Scientist: Which surface of the bacterial ribonuclease VapC does this 83-residue minibinder cover?

The target is: MFLLDTDTSSYVMKRLDKALVARVTDFAPGELKVSAVTAFELEFGARRSQRYEHLIRVIDAFLDNVEVLPFTLQAAREAGVIRADLAAVGNMIAAYDLLIAGHARALGATLVTNNIGEFSRVDHLSVDNWATTP

The starting binder is: MEIDEDYAEYLREKYPGPELNPKDVIRKMPELPGDIDPDSVEYVRFSAKQKRLAIAYIDEDGEELVIFFKLDEENAEKLKELL

In silico complex, binder last:
């Protein structure tokens, strides 16, 4: 099970990484997952654009090709544990990344991210990067 | 997980979907998803197995975008002719 973080999801839709696009193209519908937190962040990004109507169609097409998972109580509890752990060692990550990390850990999923350095701070989280070039 | 060129190259080789000529795809599917200008299409990737098309294009603001489109059976068969 793979959960794509927000930056990877954006990268798929906004970058000419042909290998990443091919990989997403070849996955069966719903084999790739995103958190509702990612859907929230993509909506905000589109609302800031002067081309909302166009960008939201691109985003909806992407979301239709993955499985958008609700942010559950279990995900919230895992995110709270992660936040407490990272605060205790003074090594915090961004707030929405915390939620996504908690979601991935609650699912037992591998988190797909371009930001290995940040998410590697989270214990008991499998992390992978599918991007081929900077 | 480490991010390096050897792993990235491995992924490219393991998952090479066919890249099709955009003009050929547009000829087979004149009704593209969204408001895409056919002349703005940079590349197209097709998965016959998943009945999915990825279209990379330039929008009116000059931004690169990739849209993923689920194909019905008819359109998937049309695009298989290009393989």
């Amino acid at each position: 099970m793979f959960l794509l973080d927000t930056d990877t999801s954006s990268y798929v839709m906004k970058r000419l990484d042909k290998a990443l696009v091919a990989r997403v193209t070849d996955f069966a519908p719903g084999e790739l997952k995103v958190s509702a937190v990612t859907a929230f962040e993509l909506e905000f990004g589109a609302r800031r654009s002067q081309r909302y109507e166009h960008l939201i169609r691109v985003i909806d097409a992407f979301l239709d090709n993955v499985e958008v998972l609700p942010f559950t109580l279990q995900a919230a509890r895992e995110a709270g544990v992660i936040r407490a752990d990272l605060a205790a060692v003074g090594n915090m990550i961004a707030a929405y990344d915390l939620l996504i990390a908690g979601h991935a850990r609650a699912l037992g999923a591998t988190l797909v991210t371009n930001n290995i350095g940040e998410f590697s701070r989270v214990d008991h989280l499998s992390v992978d990067n599918w991007a081929t070039t900077p | 997980m480490e991010i390096d060129e050897d792993y990235a190259e491995y992924l490219r080789e393991k998952y090479p979907g066919p890249e099709l000529n955009p003009k050929d795809v547009i000829r087979k599917m004149p009704e593209l998803p969204g408001d895409i200008d056919p002349d703005s299409v940079e590349y197209v990737r097709f998965s016959a197995k998943q009945k999915r098309l990825a279209i990379a294009y330039i929008d009116e603001d000059g931004e690169e975008l990739v849209i993923f489109f689920k194909l019905d059976e008819e359109n998937a068969e049309k695009l298989k002719e290009l393989l």

Colleague: Mainly a helical surface with adjoining loops, where the target's hydrophobic V12, M13, V21, V24 and F62 lie among polar residues such as D26, R51 and N65. Three binder strands rest against it. All structures and outcomes here come from computation, not experiment.

Scientist: Each mutant carries swaps in the parent, the best binder so far. Is Y57L predicted to bind more strongly?

Colleague: No, it appears comparable, so the parent stays. In strand 2, Y57 lies against target H54 and hydrogen-bonds to it. Leucine only grazes target L16, but binder D59 takes over the bond and binder L65 the packing, which may compensate.

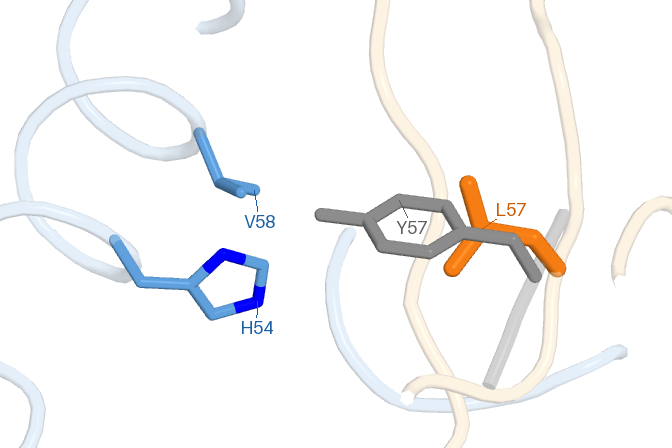
Y57L near target H54 and V58, with the old side chain gray, the new one orange and target residues blue. Only one of the repeated predictions is pictured each time, with dashes for its possible hydrogen bonds; the text counts only contacts that most of the models share.

Scientist: Is R12L/K70Y bad news for predicted binding?

Colleague: Yes, it's bad news. R12, in helix 1, touches target A19, while K70, in strand 3, forms a salt bridge and a backbone hydrogen bond with target D64. Tyrosine cannot supply that charge, but the mutant has no reliable modelled placement, and either swap could be responsible.

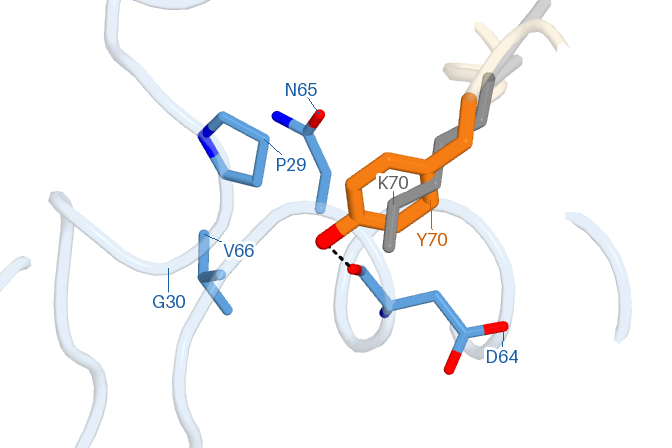
K70Y near target P29, D64 and N65.

Scientist: Assume Y7F/F46L were introduced. Is binding predicted to drop?

Colleague: Yes, steeply. Y7 in helix 1 only brushes target N129, and F46 in strand 1 brushes target T25. The mutant's position is uncertain, and such faint contacts don't explain the loss.

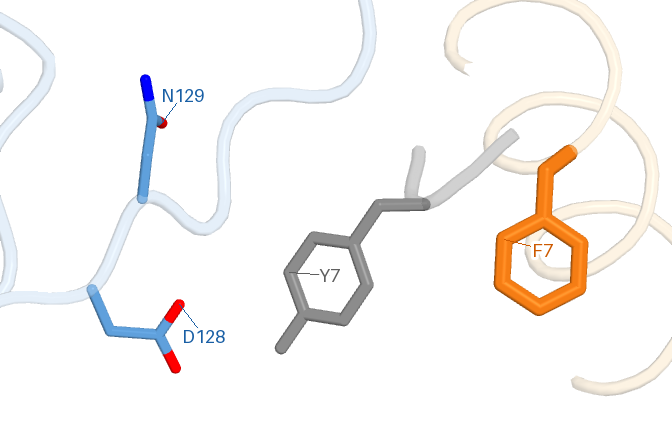
Y7F, overlaid on the parent's pose, near target D128 and N129.

Scientist: If we introduced A8V/E60F, should we expect improvement?

Colleague: No, expect a large decline, with no dependable binding arrangement. A8, in helix 1, sits against target T132, and loop residue E60 pairs with target R51. Valine adds bulk and phenylalanine removes a complementary charge; either might hurt.

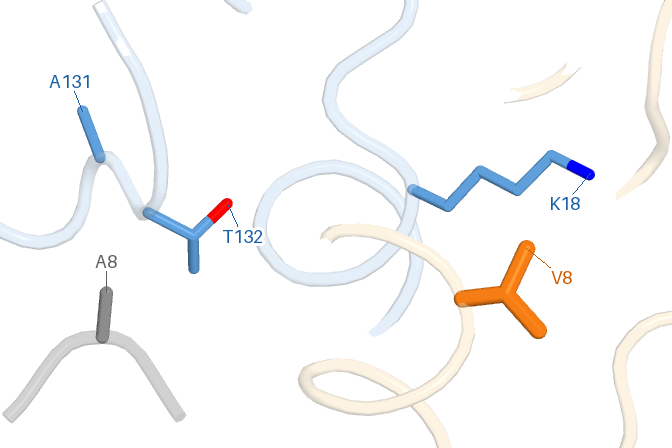
A8V, overlaid on the parent's pose, near target K18, A131 and T132.

Scientist: Would you expect Y43W/R45L to destabilise the complex?

Colleague: No, it is likely much more stable, and this mutant becomes the parent. Both positions are in strand 1. Tryptophan keeps the tyrosine's contacts with target L16 and K18, leucine keeps the arginine's with target A22, and both now reach target V21. Covering that valine with nonpolar side chains plausibly helps, though the credit can't be divided.

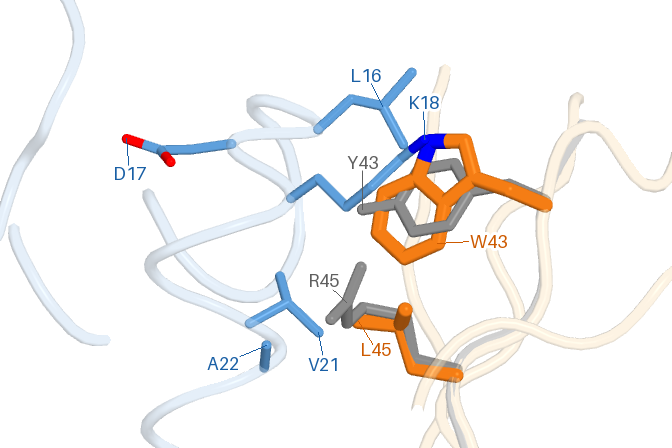
Y43W/R45L near target L16, K18, V21 and A22.

Scientist: Is S47A/A54T predicted to bind more strongly?

Colleague: No, it appears to bind far more weakly. Alanine in strand 1 loses the serine's hydrogen bond to target D26. In strand 2, threonine gains one to target T25, which A54 merely skims. Binder L45, Q50 and F68 each lose some packing, so the branched threonine may disturb the fit. The missing serine bond is a doubtful explanation, since Y57L loses it harmlessly.

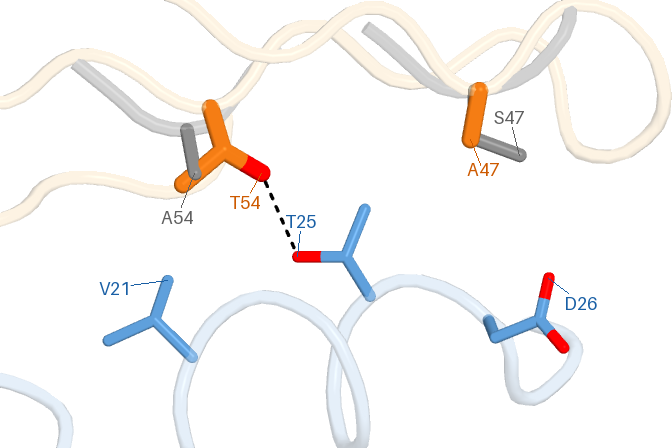
S47A/A54T near target V21, T25 and D26.

Scientist: Is D4H bad news for predicted binding?

Colleague: Neither good nor bad, and the parent stands. This loop position makes no lasting target contact with either side chain, probably why removing its charge matters little.

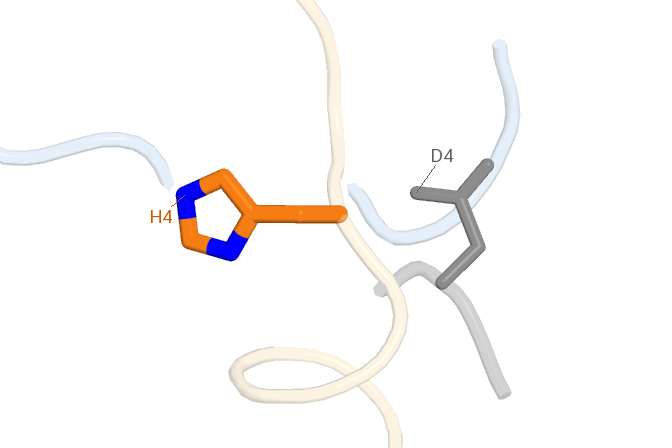
D4H, with the parent overlaid on the new pose and no target residue near enough to draw.

Scientist: Assume Y7F alone. Is binding predicted to drop?

Colleague: Yes, sharply. In this parent Y7 just grazes target T132, and phenylalanine has no stable contact. Removing one hydroxyl is enough for the loss, which the contacts don't explain; perhaps it supports the binder's own structure.

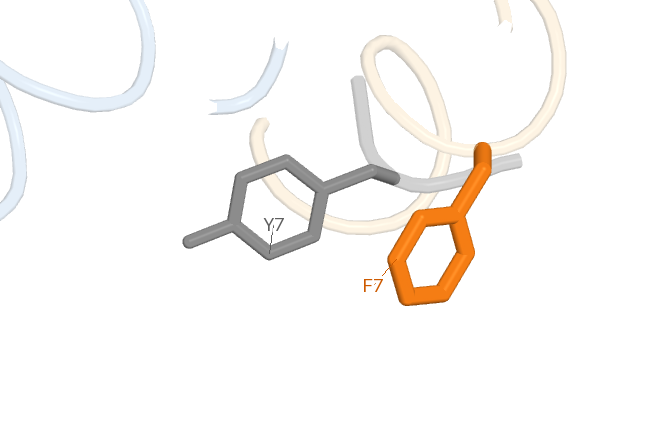
Y7F, with the parent overlaid on the new pose and no target residue near enough to draw.

Scientist: Should we expect E60K/L65A to improve the binder?

Colleague: No, expect a large decline. E60 has no persistent contact in this parent, but lysine puts a positive charge beside target R51. In strand 3, L65 lightly touches target M13, K14, H54, L55 and V58, whereas alanine only skims M13 and L16. Repulsion and lost hydrophobic cover could both contribute.

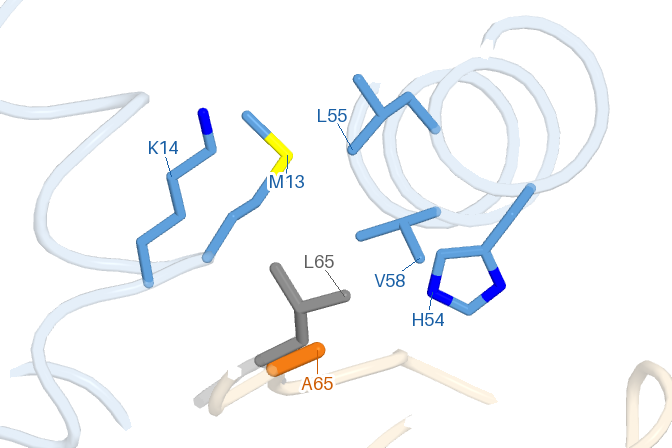
L65A near target M13, K14, H54, L55 and V58.

Scientist: Would you expect E42P to destabilise the complex?

Colleague: No, stability likely stays the same, so we keep the parent. In strand 1, glutamate brushes target L16 and proline settles against it. The nonpolar ring suits leucine, but losing a backbone amide hydrogen may offset that.

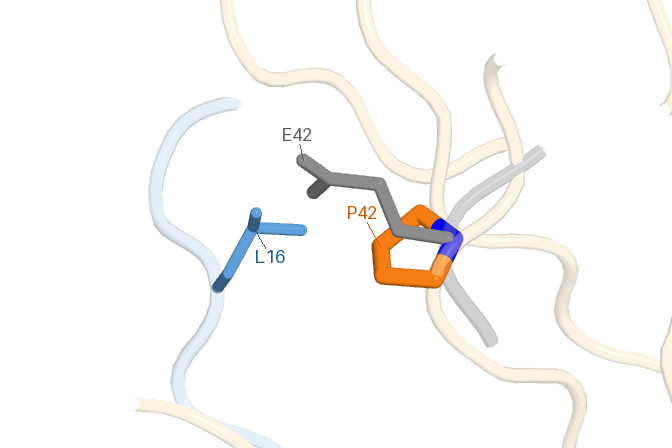
E42P beside target L16.

Scientist: Is L45F/S47T predicted to bind more strongly?

Colleague: No, it appears far weaker. Phenylalanine keeps the leucine's contacts with target V21 and A22 and adds K18. Threonine still touches target T25 but lets go of D26, and binder R52 slips off T25. Two enlarged neighbours in strand 1 may fit poorly together, though neither swap is isolated.

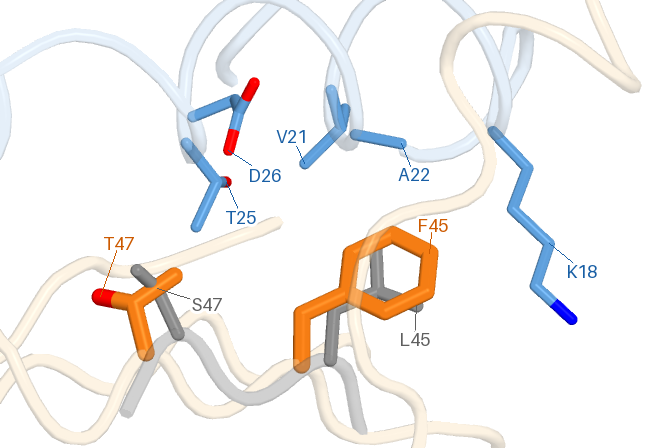
L45F/S47T near target K18, V21, A22, T25 and D26.

Scientist: Is L45Y/F68D bad news for predicted binding?

Colleague: Yes, very bad news, and no trustworthy pose emerges. Tyrosine replaces the leucine over target V21 and A22. F68, in strand 3, nestles among target V12, V21, V24, T25, F62 and N65. Burying a charged aspartate in that largely hydrophobic site should be costly, so I suspect F68D, but the pair can't separate them.

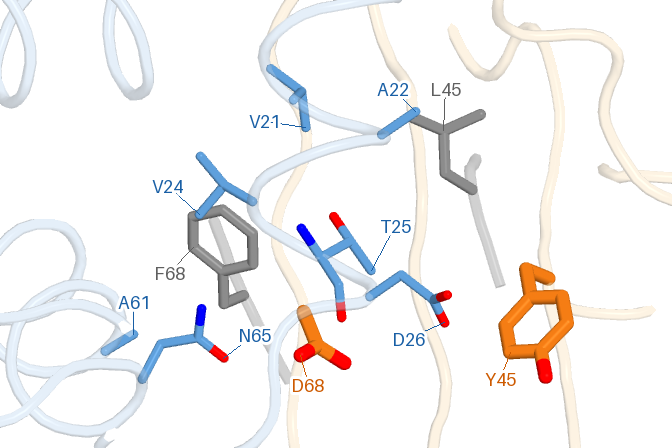
L45Y/F68D, overlaid on the parent's pose, near target V21, A22, V24, T25 and N65.

Scientist: Assume Y7F/W43F. Is binding predicted to drop?

Colleague: Yes, it's predicted to drop. F7 again lacks a lasting contact, while F43 retains the tryptophan's partners, target L16, K18 and V21. Y7F alone fares worse still, so this is no evidence against the smaller ring at 43.

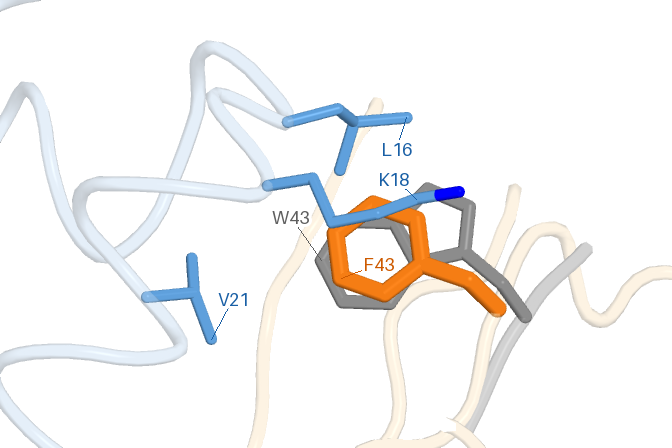
W43F near target L16, K18 and V21.

Scientist: If we introduced L45K/K49L, should we expect improvement?

Colleague: No, expect a large decline, with the binder's placement unresolved. Lysine brings a charge where L45 covers target V21 and A22, and leucine removes one from the loop where K49 grazes target D26. Lost hydrophobic packing at 45 is a plausible cause, though not an isolated one.

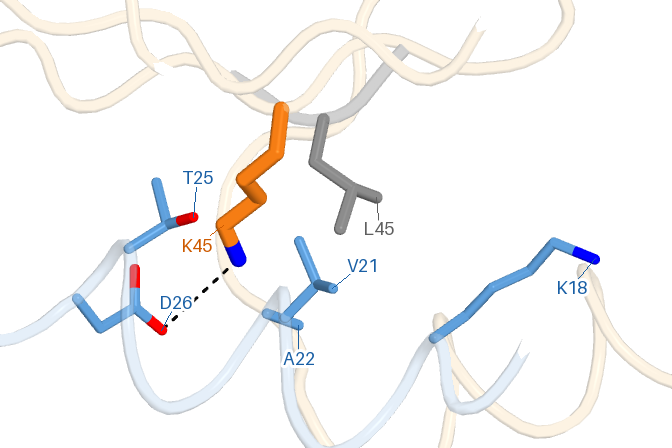
L45K near target K18, V21, A22, T25 and D26.

Scientist: Would you expect L11I/K49E to destabilise the complex?

Colleague: No, stability likely stays level, leaving the parent unchanged. In helix 1, L11 touches target A19, whereas isoleucine touches target T132. Glutamate at 49 loses the faint contact with target D26. Binder M1 and I3 gain contacts without net benefit, suggesting these edges are forgiving.

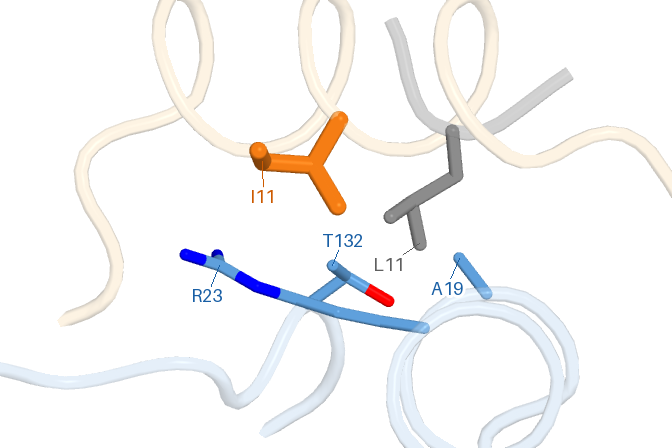
L11I, with the parent overlaid on the new pose, near target A19, R23 and T132.

Scientist: Is Q50N predicted to bind more strongly?

Colleague: Yes, it appears stronger and becomes the parent. The loop glutamine rests on target D26, F27 and A28. The shorter asparagine hydrogen-bonds to the backbone of target T25, D26 and F27 and touches P29. Its amide seems better placed for that backbone, outweighing the loss of binder S47's bond to D26.

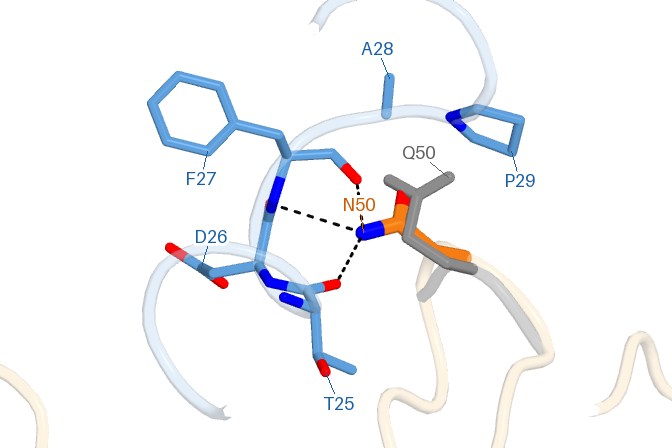
Q50N near target T25, D26, F27, A28 and P29.

Scientist: Is P18K/L45Y bad news for predicted binding?

Colleague: No, it's good news, and both swaps are kept. Binder position 18, in a loop, has no sustained contact before or after. At 45, tyrosine gives up the leucine's contacts with target K18 and V21, keeps A22, reaches T25 and hydrogen-bonds to D26. Binder R12 also gains a salt bridge with target E31, while binder E19 loses one with target K18. A ring tipped with a hydroxyl seems suited to this partly polar patch, though removing proline could help by freeing the loop. The result also points to F68D as the problem in L45Y/F68D.

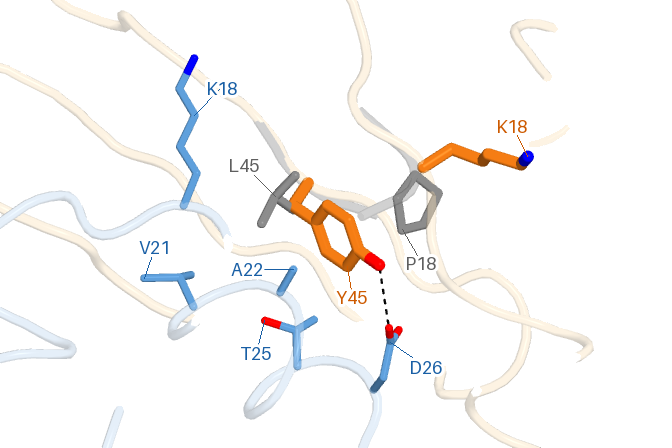
P18K/L45Y near target K18, V21, A22, T25 and D26.

Scientist: Which design is best overall?

Colleague: That mutant, predicted to bind far better than the start, with a confidently modelled interface. Relative to the start, it carries P18K/Y43W/R45Y/Q50N.

Its sequence is: MEIDEDYAEYLREKYPGKELNPKDVIRKMPELPGDIDPDSVEWVYFSAKNKRLAIAYIDEDGEELVIFFKLDEENAEKLKELL

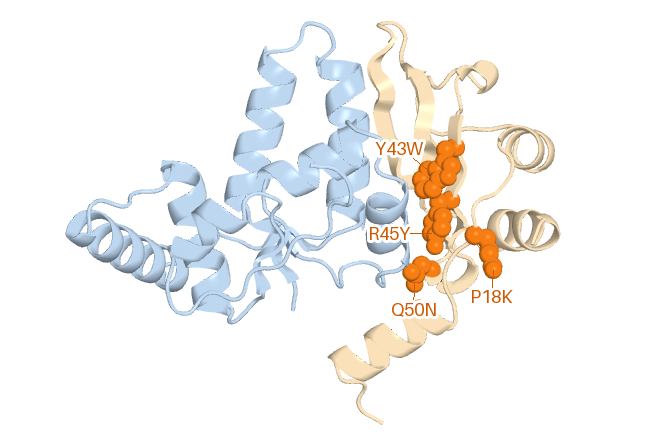
The final complex, target pale blue and binder pale orange, with side chains that differ from the start as orange spheres.

Scientist: What does this target want from a binder?

Colleague: The predictions favor a hydrophobic centre with well-placed polar groups around it. Binder F68 sits among target V12, V24 and F62, I67 covers target V58 and A61, and V66 pairs backbone to backbone with target M13. They favor an aromatic at 43 over target L16 and V21, leucine or tyrosine at 45, and asparagine at 50 for the backbone of target T25 to F27. At the rim, binder R52 hydrogen-bonds to target N65, binder D59 and D61 pair with target R51, and binder R12 with target E31.

They also favor keeping binder Y7, despite its faint contact. Less certainly, since these swaps come in pairs, they argue against charge at 68, lysine at 45 or 60, shrinking L65, and branched side chains at 47 or 54.